# Substitutions in an antibody Fv directed at mouse cystatin-A

The target is cystatin-A from Mus musculus: MIPGGLTEARPATAEVQEIADRVKAQLEEETNEKYEIFKAVEYKTQVVAGVNYFIKMDVGGGCFTHIKVFKDLSGKNNLELTGYQTNKTEDDELTYF

The starting Fv, numbered sequentially along each chain, is: VH: QVQLQESGPGLVKPSETLSLTCTVSGFSVSTYRLHWVRQAPGKGLEWLGVILPSGNTYYNTPFTSRLTISVDTSKNQFSLKLSSVTAADTAVYYCARGGVYGMHHWGQGTLVTVSS VL: EIVLTQSPDFQSVTPKEKVTITCRASQSVYKNLHWYQQKPDQSPKLLIKHASESLSGIPSRFSGSGSGTDFTLTINSLEAEDAATYYCQQSEEYPLTFGQGTKLEIK

The two are predicted to dock like this:
């Protein structure tokens, strides 16, 4: 059984952008990229033992990267980059990954 | 160059605490996921736990009451303490640096024998 | 906890043959499944990440496939140096878990 359903896509908020920014350095290390443009455009969530955020990031030049960030809600404000998919387009839908 | 090296006593008495240190070079211990994995002689790999850049730890279920993973940023090291050891804890212990997908860099491993 | 079951446990193989090792997860791990090679007296080495992504420097004869619960590591033309134990590992949820291993030996 899949833990918690994936929500419908919603426009990114300032809070979602902050979540993305907190894992940016980790993503740059993983992908060996330096993102000059790093704008969250939309996101989905999944309830687990915390919240998984699936975020569509505009990284410039018509290129998008999907990231998965786990937010631990057990009394700590901790974030962990737990997945990424590079070389996406604007029309690629956020999915489980 | 990214390198990890385990160190610590090779022999530990039953009921005592197993204490290992992983010294790293080529990166900061505060930046990556840092894992401990062990392998009993002739057996498969067993994940023990991880410490995240945030300082959060996650431990494998059998070890939640006995295992502590910690970081010493000033020495660029992270460590494992496993209390109340028995012969079942005899294994080669590996430290590893993980990315989002898998553990990319491993130490060479150190054998720890639990024996009277 | 997600249990990973590999098949076979052991296989004796002839060089240049195609070898297939499977890993079955007790629940979906999507593509969060990684493969390691461990040669005798050596540390594990990550071969394939995220089900099918080869690491830099890994020979092209190694490939991975699958998603959900069923995954395969394929060695298309086995070489003598490929004698090793192979492990799958999931990173979908804590605790992280390994399969029990598949040992390949050369005939």
């Amino acid at each position: 059984m899949i833990p918690g359903g994936l929500t419908e896509a919603r426009p990114a908020t300032a809070e979602v952008q902050e979540i993305a920014d907190r894992v940016k350095a980790q993503l740059e290390e993983e992908t060996n990229e330096k993102y000059e443009i790093f704008k969250a455009v939309e996101y989905k969530t999944q309830v687990v033992a915390g919240v998984n955020y699936f975020i569509k990031m505009d990284v410039g030049g018509g290129c998008f990267t999907h990231i998965k960030v786990f937010k631990d809600l057990s009394g700590k404000n901790n974030l962990e980059l737990t997945g990424y998919q590079t070389n996406k387009t604007e029309d690629d839908e956020l999915t489980y990954f | 160059q990214v390198q990890l090296q385990e160190s610590g006593p090779g022999l530990v008495k039953p009921s005592e605490t197993l204490s290992l240190t992983c010294t790293v070079s080529g990166f900061s211990v505060s930046t990556y996921r840092l894992h401990w994995v062990r392998q009993a002689p002739g057996k498969g790999l067993e994940w023990l736990g991880v410490i995240l850049p945030s300082g959060n730890t996650y431990y494998n279920t059998p070890f939640t009451s006995r295992l502590t993973i910690s970081v010493d940023t000033s020495k660029n090291q992270f460590s494992l303490k496993l209390s109340s050891v028995t012969a079942a804890d005899t294994a080669v212990y590996y430290c590893a640096r993980g990315g989002v997908y898998g553990m990319h860099h491993w130490g060479q491993g150190t054998l720890v024998t639990v024996s009277s | 906890e997600i249990v990973l079951t590999q098949s076979p446990d052991f296989q004796s193989v002839t060089p240049k043959e195609k070898v297939t090792i499977t890993c079955r997860a007790s629940q979906s791990v999507y593509k969060n499944l990684h493969w390691y090679q461990q040669k005798p007296d050596q540390s594990p080495k990550l071969l394939i990440k995220h089900a099918s992504e080869s690491l830099s420097g890994i020979p092209s004869r190694f490939s991975g496939s699958g998603s959900g619960t069923d995954f395969t590591l394929t060695i298309n033309s086995l070489e003598a140096e490929d004698a090793a134990t192979y492990y799958c590992q999931q990173s979908e949820e804590y605790p992280l878990t390994f399969g029990q291993g598949t040992k390949l030996e050369i005939k």

None of these binders has been made or assayed, and all structures and binding effects are computed predictions.

## The CDR3 loops and the target's charged residues

The first trial combines heavy V100W in CDR-H3 with light Y94H in CDR-L3. Heavy V100 lies against target E30 and the strand from L81 to Y84, with a backbone hydrogen bond to E30, while light Y94 hydrogen-bonds to target E80. Predicted binding is greatly reduced, and the starting Fv remains the working design. No reliable pose emerges. Tryptophan may be too large for the space valine fills, although its effect cannot be separated from that of the histidine.

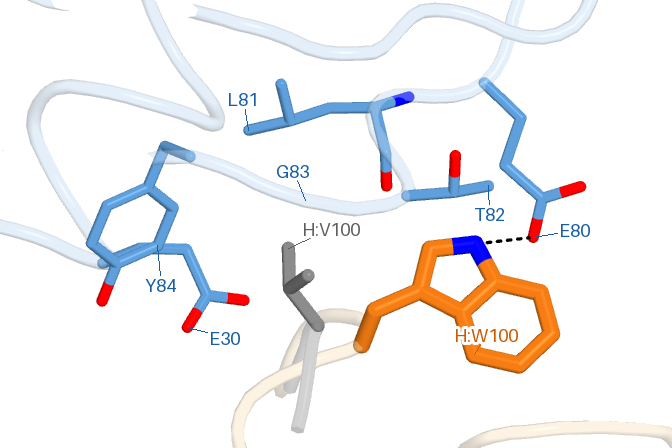
Heavy V100W beside target E30 and E80 to Y84, with the old side chain in gray, the new one in orange and target residues in blue. In every panel, a dashed line is a polar contact in that particular model; only those that persist from model to model count as bonds in the text.

Trial 2 pairs heavy T31K in CDR-H1 with light E92L in CDR-L3. The threonine has no lasting contact with the target, whereas the glutamate forms a salt bridge with target K68. Computed binding goes up, and both substitutions enter the working design. Light L92 only grazes target K68 and heavy K31 finds no stable partner, but heavy R33 gains a hydrogen bond to target Q26. These contacts hardly explain the gain; a more positive binder may suit a site containing target E29, E30 and E80.

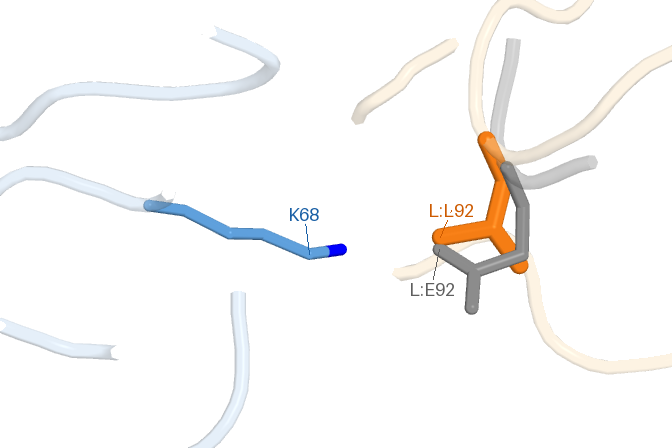
Light E92L beside target K68.

In trial 3, light Y94R replaces a tyrosine that both hydrogen-bonds to target E80 and rests against it. The substitution is predicted to stabilize the complex and is carried forward. Light R94 forms a salt bridge with target E80, while heavy R33 stops packing against that glutamate but keeps its own salt bridge. A charged partner probably complements the carboxylate better than a neutral hydroxyl does.

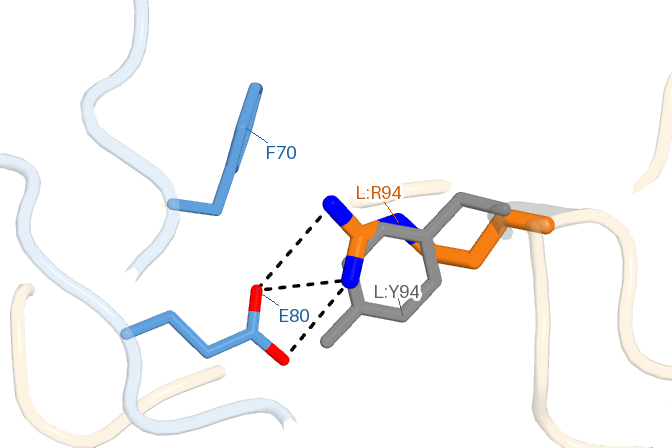
Light Y94R with target F70 and E80.

Trial 4 introduces heavy R97E and H104E in CDR-H3 and light K31E in CDR-L1. Heavy R97 just reaches target E29, and the other two residues make no persistent contact. Predicted binding is slightly improved, so all three are retained. None of the new glutamates engages the target steadily, but heavy K31 now forms a salt bridge with target E29, and heavy R33 loses its bond to target Q26. Removing the arginine may free E29 to pair with the lysine, though no substitution can be credited individually.

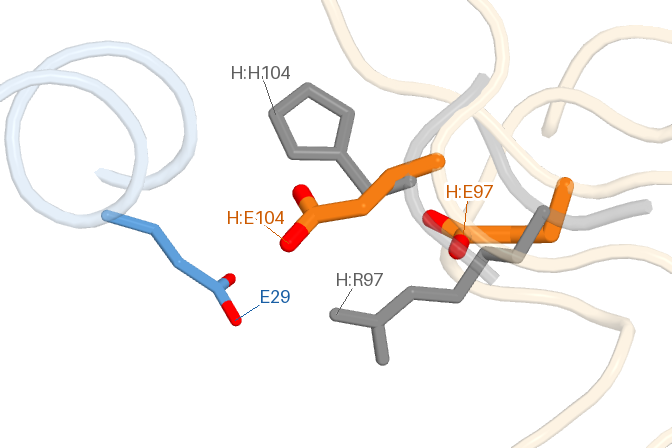
Heavy R97E and H104E with target E29.

## CDR-H2 and the contacts around the target's strands

Trial 5 makes heavy N56H in CDR-H2, where the asparagine sits against target N78 and hydrogen-bonds to it. Predicted binding is essentially unchanged, and the working design keeps asparagine. Histidine preserves both contacts and adds a hydrogen bond to target S74. Heavy S54 and Y58 also gain bonds to target N78, and heavy R33 to target Q26, but the salt bridge from heavy K31 disappears. The gains and the loss may cancel, particularly as surface hydrogen bonds must compete with water.

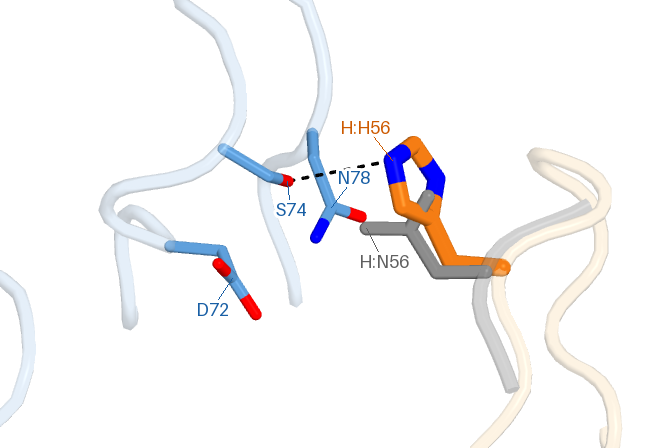
Heavy N56H among target D72, S74 and N78.

Heavy K31S and Y101I make up trial 6. The lysine pairs with target E29, and the CDR-H3 tyrosine covers target G83 and Y84 while hydrogen-bonding to the Y84 backbone. Computed binding goes down sharply, and the pair is discarded. Serine has no steady partner, and isoleucine merely brushes target E30 and Y84. Heavy N56 shifts its hydrogen bond from target N78 to D72, heavy Y58 loses its bond to D72, and light H50 comes to rest on target Y84. Losing the tyrosine's reach and hydroxyl is a plausible cause, though the lost salt bridge may contribute.

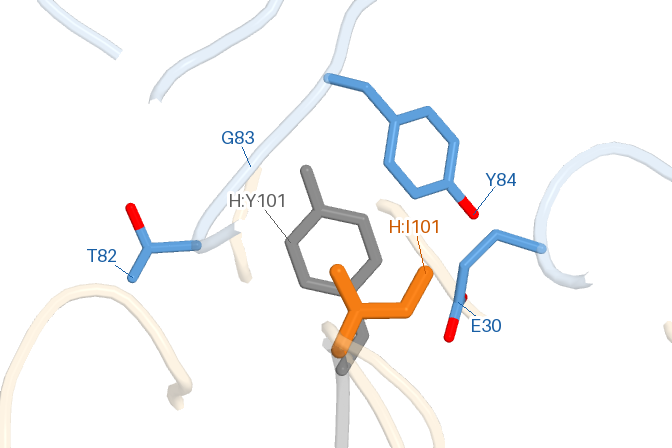
Heavy Y101I with target E30 and T82 to Y84.

Trial 7 joins heavy Y32I, heavy N56K and light N32Y. Heavy Y32, in CDR-H1, leans on target E29 and hydrogen-bonds to it, as heavy N56 does with target N78; light N32, in CDR-L1, lightly touches target F97. The variant is predicted to bind far worse and is set aside. Its placement is too uncertain to assign contacts. Lost hydrogen bonds in the heavy chain or crowding by the new tyrosine could each be responsible.

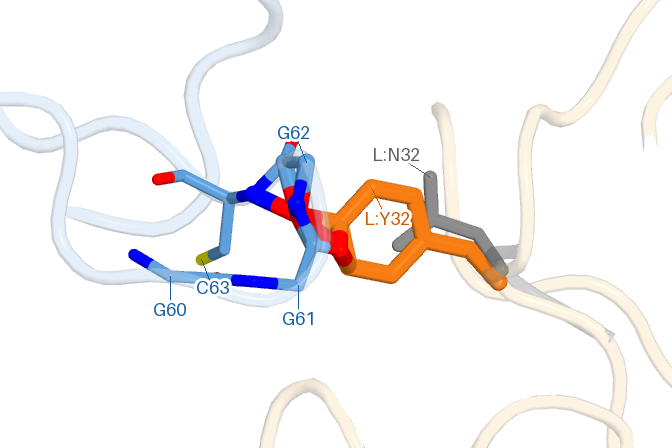
Light N32Y with target G60 to C63, the old binder superimposed on the new pose.

Trial 8 brings together heavy V100Q, light Y30V and light R94Q. Heavy V100 nestles against target E30, L81, T82 and Y84, light Y30 in CDR-L1 lies on target Y96 and F97, and light R94 pairs with target E80. The set is expected to reduce affinity greatly and is not adopted. The model settles on no dependable arrangement. A polar group in a packed site, a missing aromatic ring and a lost charge are all possible causes.

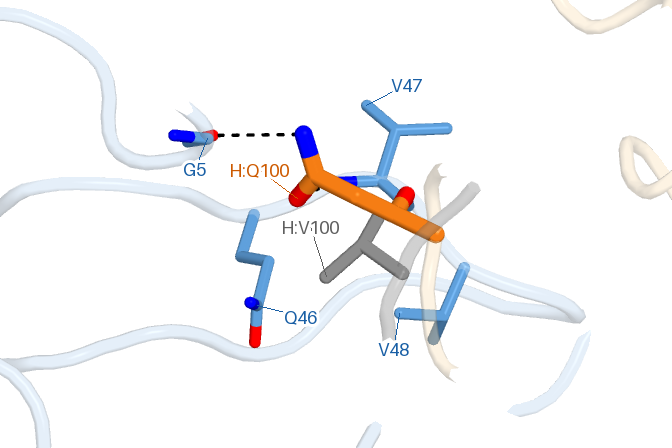
Heavy V100Q with target G5 and Q46 to V48, the old binder overlaid on the new pose.

In trial 9 the heavy chain receives R33Y, N56T and G99K. Heavy R33, in CDR-H1, has a salt bridge with target E80 and a hydrogen bond to the target L81 backbone; heavy N56 engages target N78, and heavy G99 skims target E30. Predicted binding is reduced, leaving the working design as it is. The tyrosine keeps the backbone bond, packs against target Q26 and E80, and hydrogen-bonds to Q26. Threonine still bonds to target N78, and lysine lies along target E30. The added contacts may fail to repay the lost salt bridge, although the three effects are not separable.

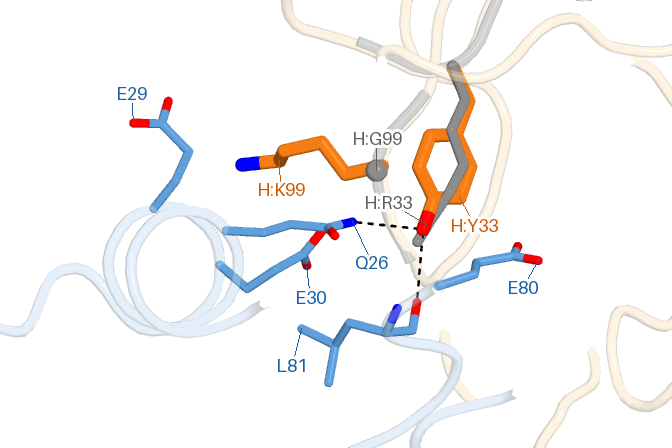
Heavy R33Y and G99K with target Q26, E29, E30, E80 and L81.

## Around target E80 and the aromatic C-terminus

Trial 10 couples light E31K, a reversion at a position with no stable contact, to light R94F, which replaces a salt-bridge partner of target E80. Together they are predicted to destabilize the complex severely, and neither is kept. No trustworthy pose results. Since phenylalanine can neither balance the glutamate's charge nor donate a conventional hydrogen bond, it is a likely contributor, but this trial does not isolate it.

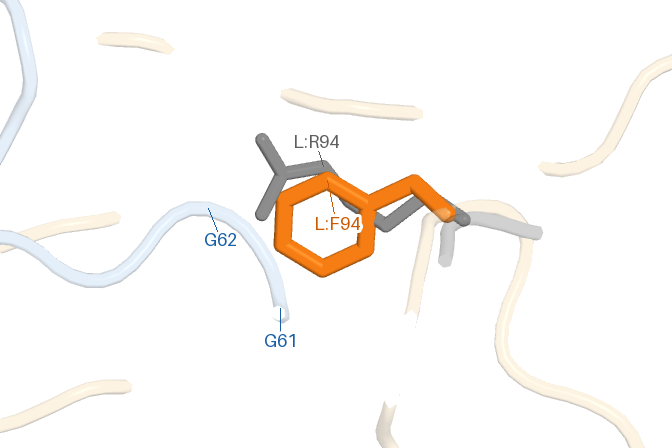
Light R94F with target G61 and G62, the old binder superimposed on the new pose.

Trial 11 comprises heavy L52K, N56T and Y101V. The CDR-H2 leucine rests on target E80, the asparagine bonds to target N78, and the tyrosine lies over target G83 and Y84. Computed binding goes down steeply, so the working design stands. The complex is too poorly defined to show whether lysine reaches E80. That glutamate already has heavy R33 and light R94 as partners, so another cation might be repelled, and valine is probably too short to replace the tyrosine.

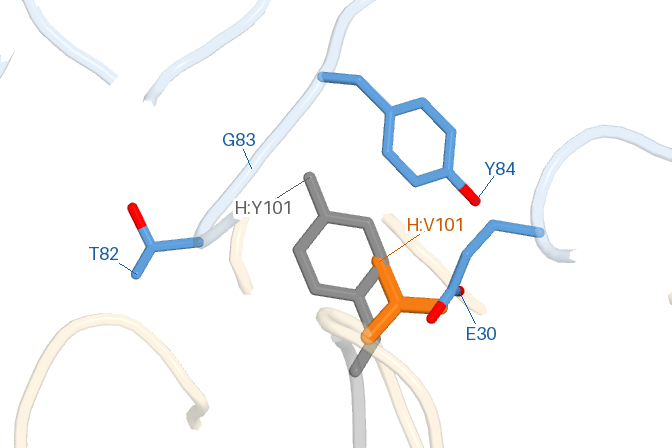
Heavy Y101V beside target E30 and T82 to Y84.

Light Y30L stands alone in trial 12, replacing the ring that contacts target Y96 and F97. The variant is predicted to bind much worse and is dropped. Although it cannot be placed with confidence, the loss belongs to this one substitution. Leucine is hydrophobic too, which suggests that the target's terminal aromatic pair favors the broad, flat surface of a ring.

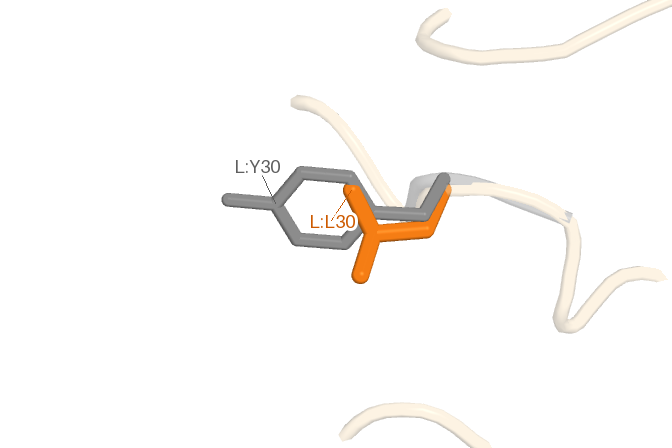
Light Y30L, with the old binder overlaid on the new pose and no target residue near enough to draw.

## The target strand from E80 to Y84 and the adjoining loop

Trial 13 combines heavy N56L, at the contact with target N78, and heavy V100I, between target E30 and the strand. Predicted binding is about the same, and the substitutions are not carried forward. Leucine lies against target N78 without a hydrogen bond. Isoleucine keeps valine's contacts and also reaches target G83, while heavy K31 gains packing against target E29. Unless opposing effects cancel, heavy position 100 appears to accept a slightly larger β-branched residue, and the hydrogen bond from heavy position 56 seems dispensable.

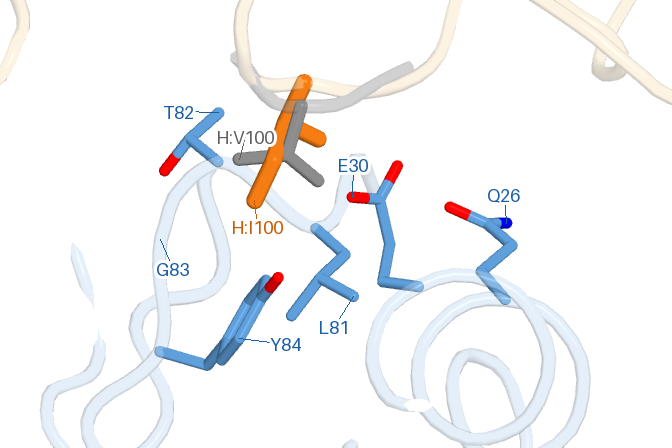
Heavy V100I with target Q26, E30 and L81 to Y84.

Trial 14 applies heavy Y101S to the tyrosine that covers target G83 and Y84 and bonds to the Y84 backbone. It is expected to reduce affinity, and tyrosine stays. Serine makes only glancing contact with target E30 and Y84. Heavy S54 and N56 pick up contacts with target N77, while the links from heavy K31, N56 and Y58 to target E29, N78 and D72, respectively, are lost as salt bridge or hydrogen bonds. A hydroxyl on a short side chain apparently cannot reach the strand, and poor reach would also fit the isoleucine and valine variants.

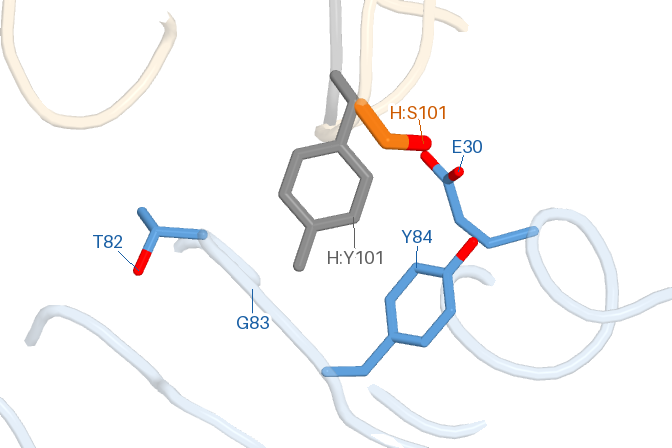
Heavy Y101S with target E30 and T82 to Y84.

In trial 15, light R94F is made on its own, removing the arginine paired with target E80. Predicted binding is greatly reduced, and the working design retains arginine. Phenylalanine finds no lasting contact. Heavy R33 and K31 also lose their salt bridges and heavy Y58 its bond to target D72, while heavy S54 meets target N78 and E80. Light R94 therefore seems to help hold the wider polar network in register, and its replacement could by itself account for trial 10.

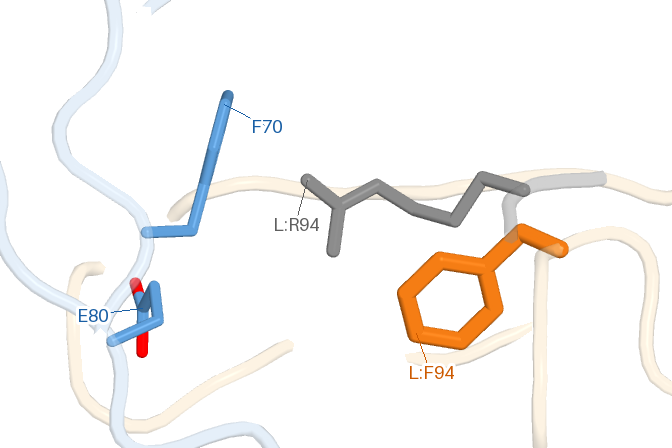
Light R94F beside target F70 and E80.

Trial 16 alters CDR-H2 with heavy N56S and Y58R, whose original side chains hydrogen-bond to target N78 and D72, respectively. The pair is predicted to destabilize the complex strongly and is rejected. With no credible pose, there is no evidence that arginine pairs with D72. The tolerance of heavy position 56 in trials 5 and 13 casts suspicion on Y58R, but an effect of the smaller serine cannot be excluded.

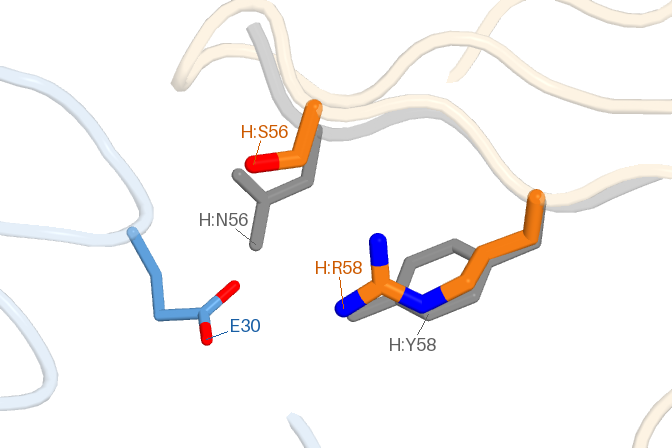
Heavy N56S and Y58R with target E30, the old binder superimposed on the new pose.

## The interface as a whole

The best design is the working design from trial 4, carrying heavy T31K, R97E and H104E and light K31E, E92L and Y94R. It is predicted to bind far better than the starting Fv, and its interface is modelled with moderate confidence.

Its sequence is: VH: QVQLQESGPGLVKPSETLSLTCTVSGFSVSKYRLHWVRQAPGKGLEWLGVILPSGNTYYNTPFTSRLTISVDTSKNQFSLKLSSVTAADTAVYYCAEGGVYGMEHWGQGTLVTVSS VL: EIVLTQSPDFQSVTPKEKVTITCRASQSVYENLHWYQQKPDQSPKLLIKHASESLSGIPSRFSGSGSGTDFTLTINSLEAEDAATYYCQQSLERPLTFGQGTKLEIK

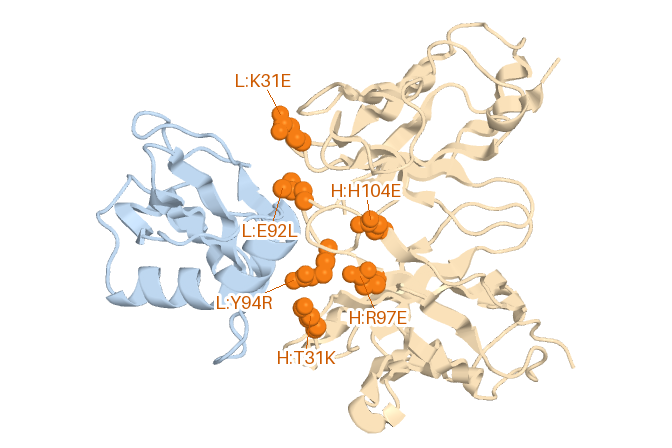
The whole final complex, with the target in pale blue, the binder in pale orange and side chains that differ from the start as orange spheres.

The predictions favor positive side chains placed to meet the target's glutamates. The clearest case is light position 94, opposite target E80, where arginine outperforms tyrosine and phenylalanine fares poorly. Heavy R33 shares that glutamate, and heavy K31 and Y32 meet target E29, although their roles are inferred only from combined substitutions.

They also favor tyrosine at light position 30, against target Y96 and F97, and at heavy position 101, where it reaches the target Y84 backbone. Heavy position 100 appears suited to valine or isoleucine. Heavy position 56 is more permissive, accepting histidine and, alongside heavy V100I, leucine, while the case for keeping heavy L52 and Y58 is tentative.

For predicted affinity, the changes to avoid are shrinking light Y30 or heavy Y101, depriving target E80 of its arginines and, less certainly, putting a bulky or polar residue at heavy position 100. Extra hydrogen bonds or packing elsewhere do not necessarily improve computed binding, especially when a salt bridge is lost in exchange.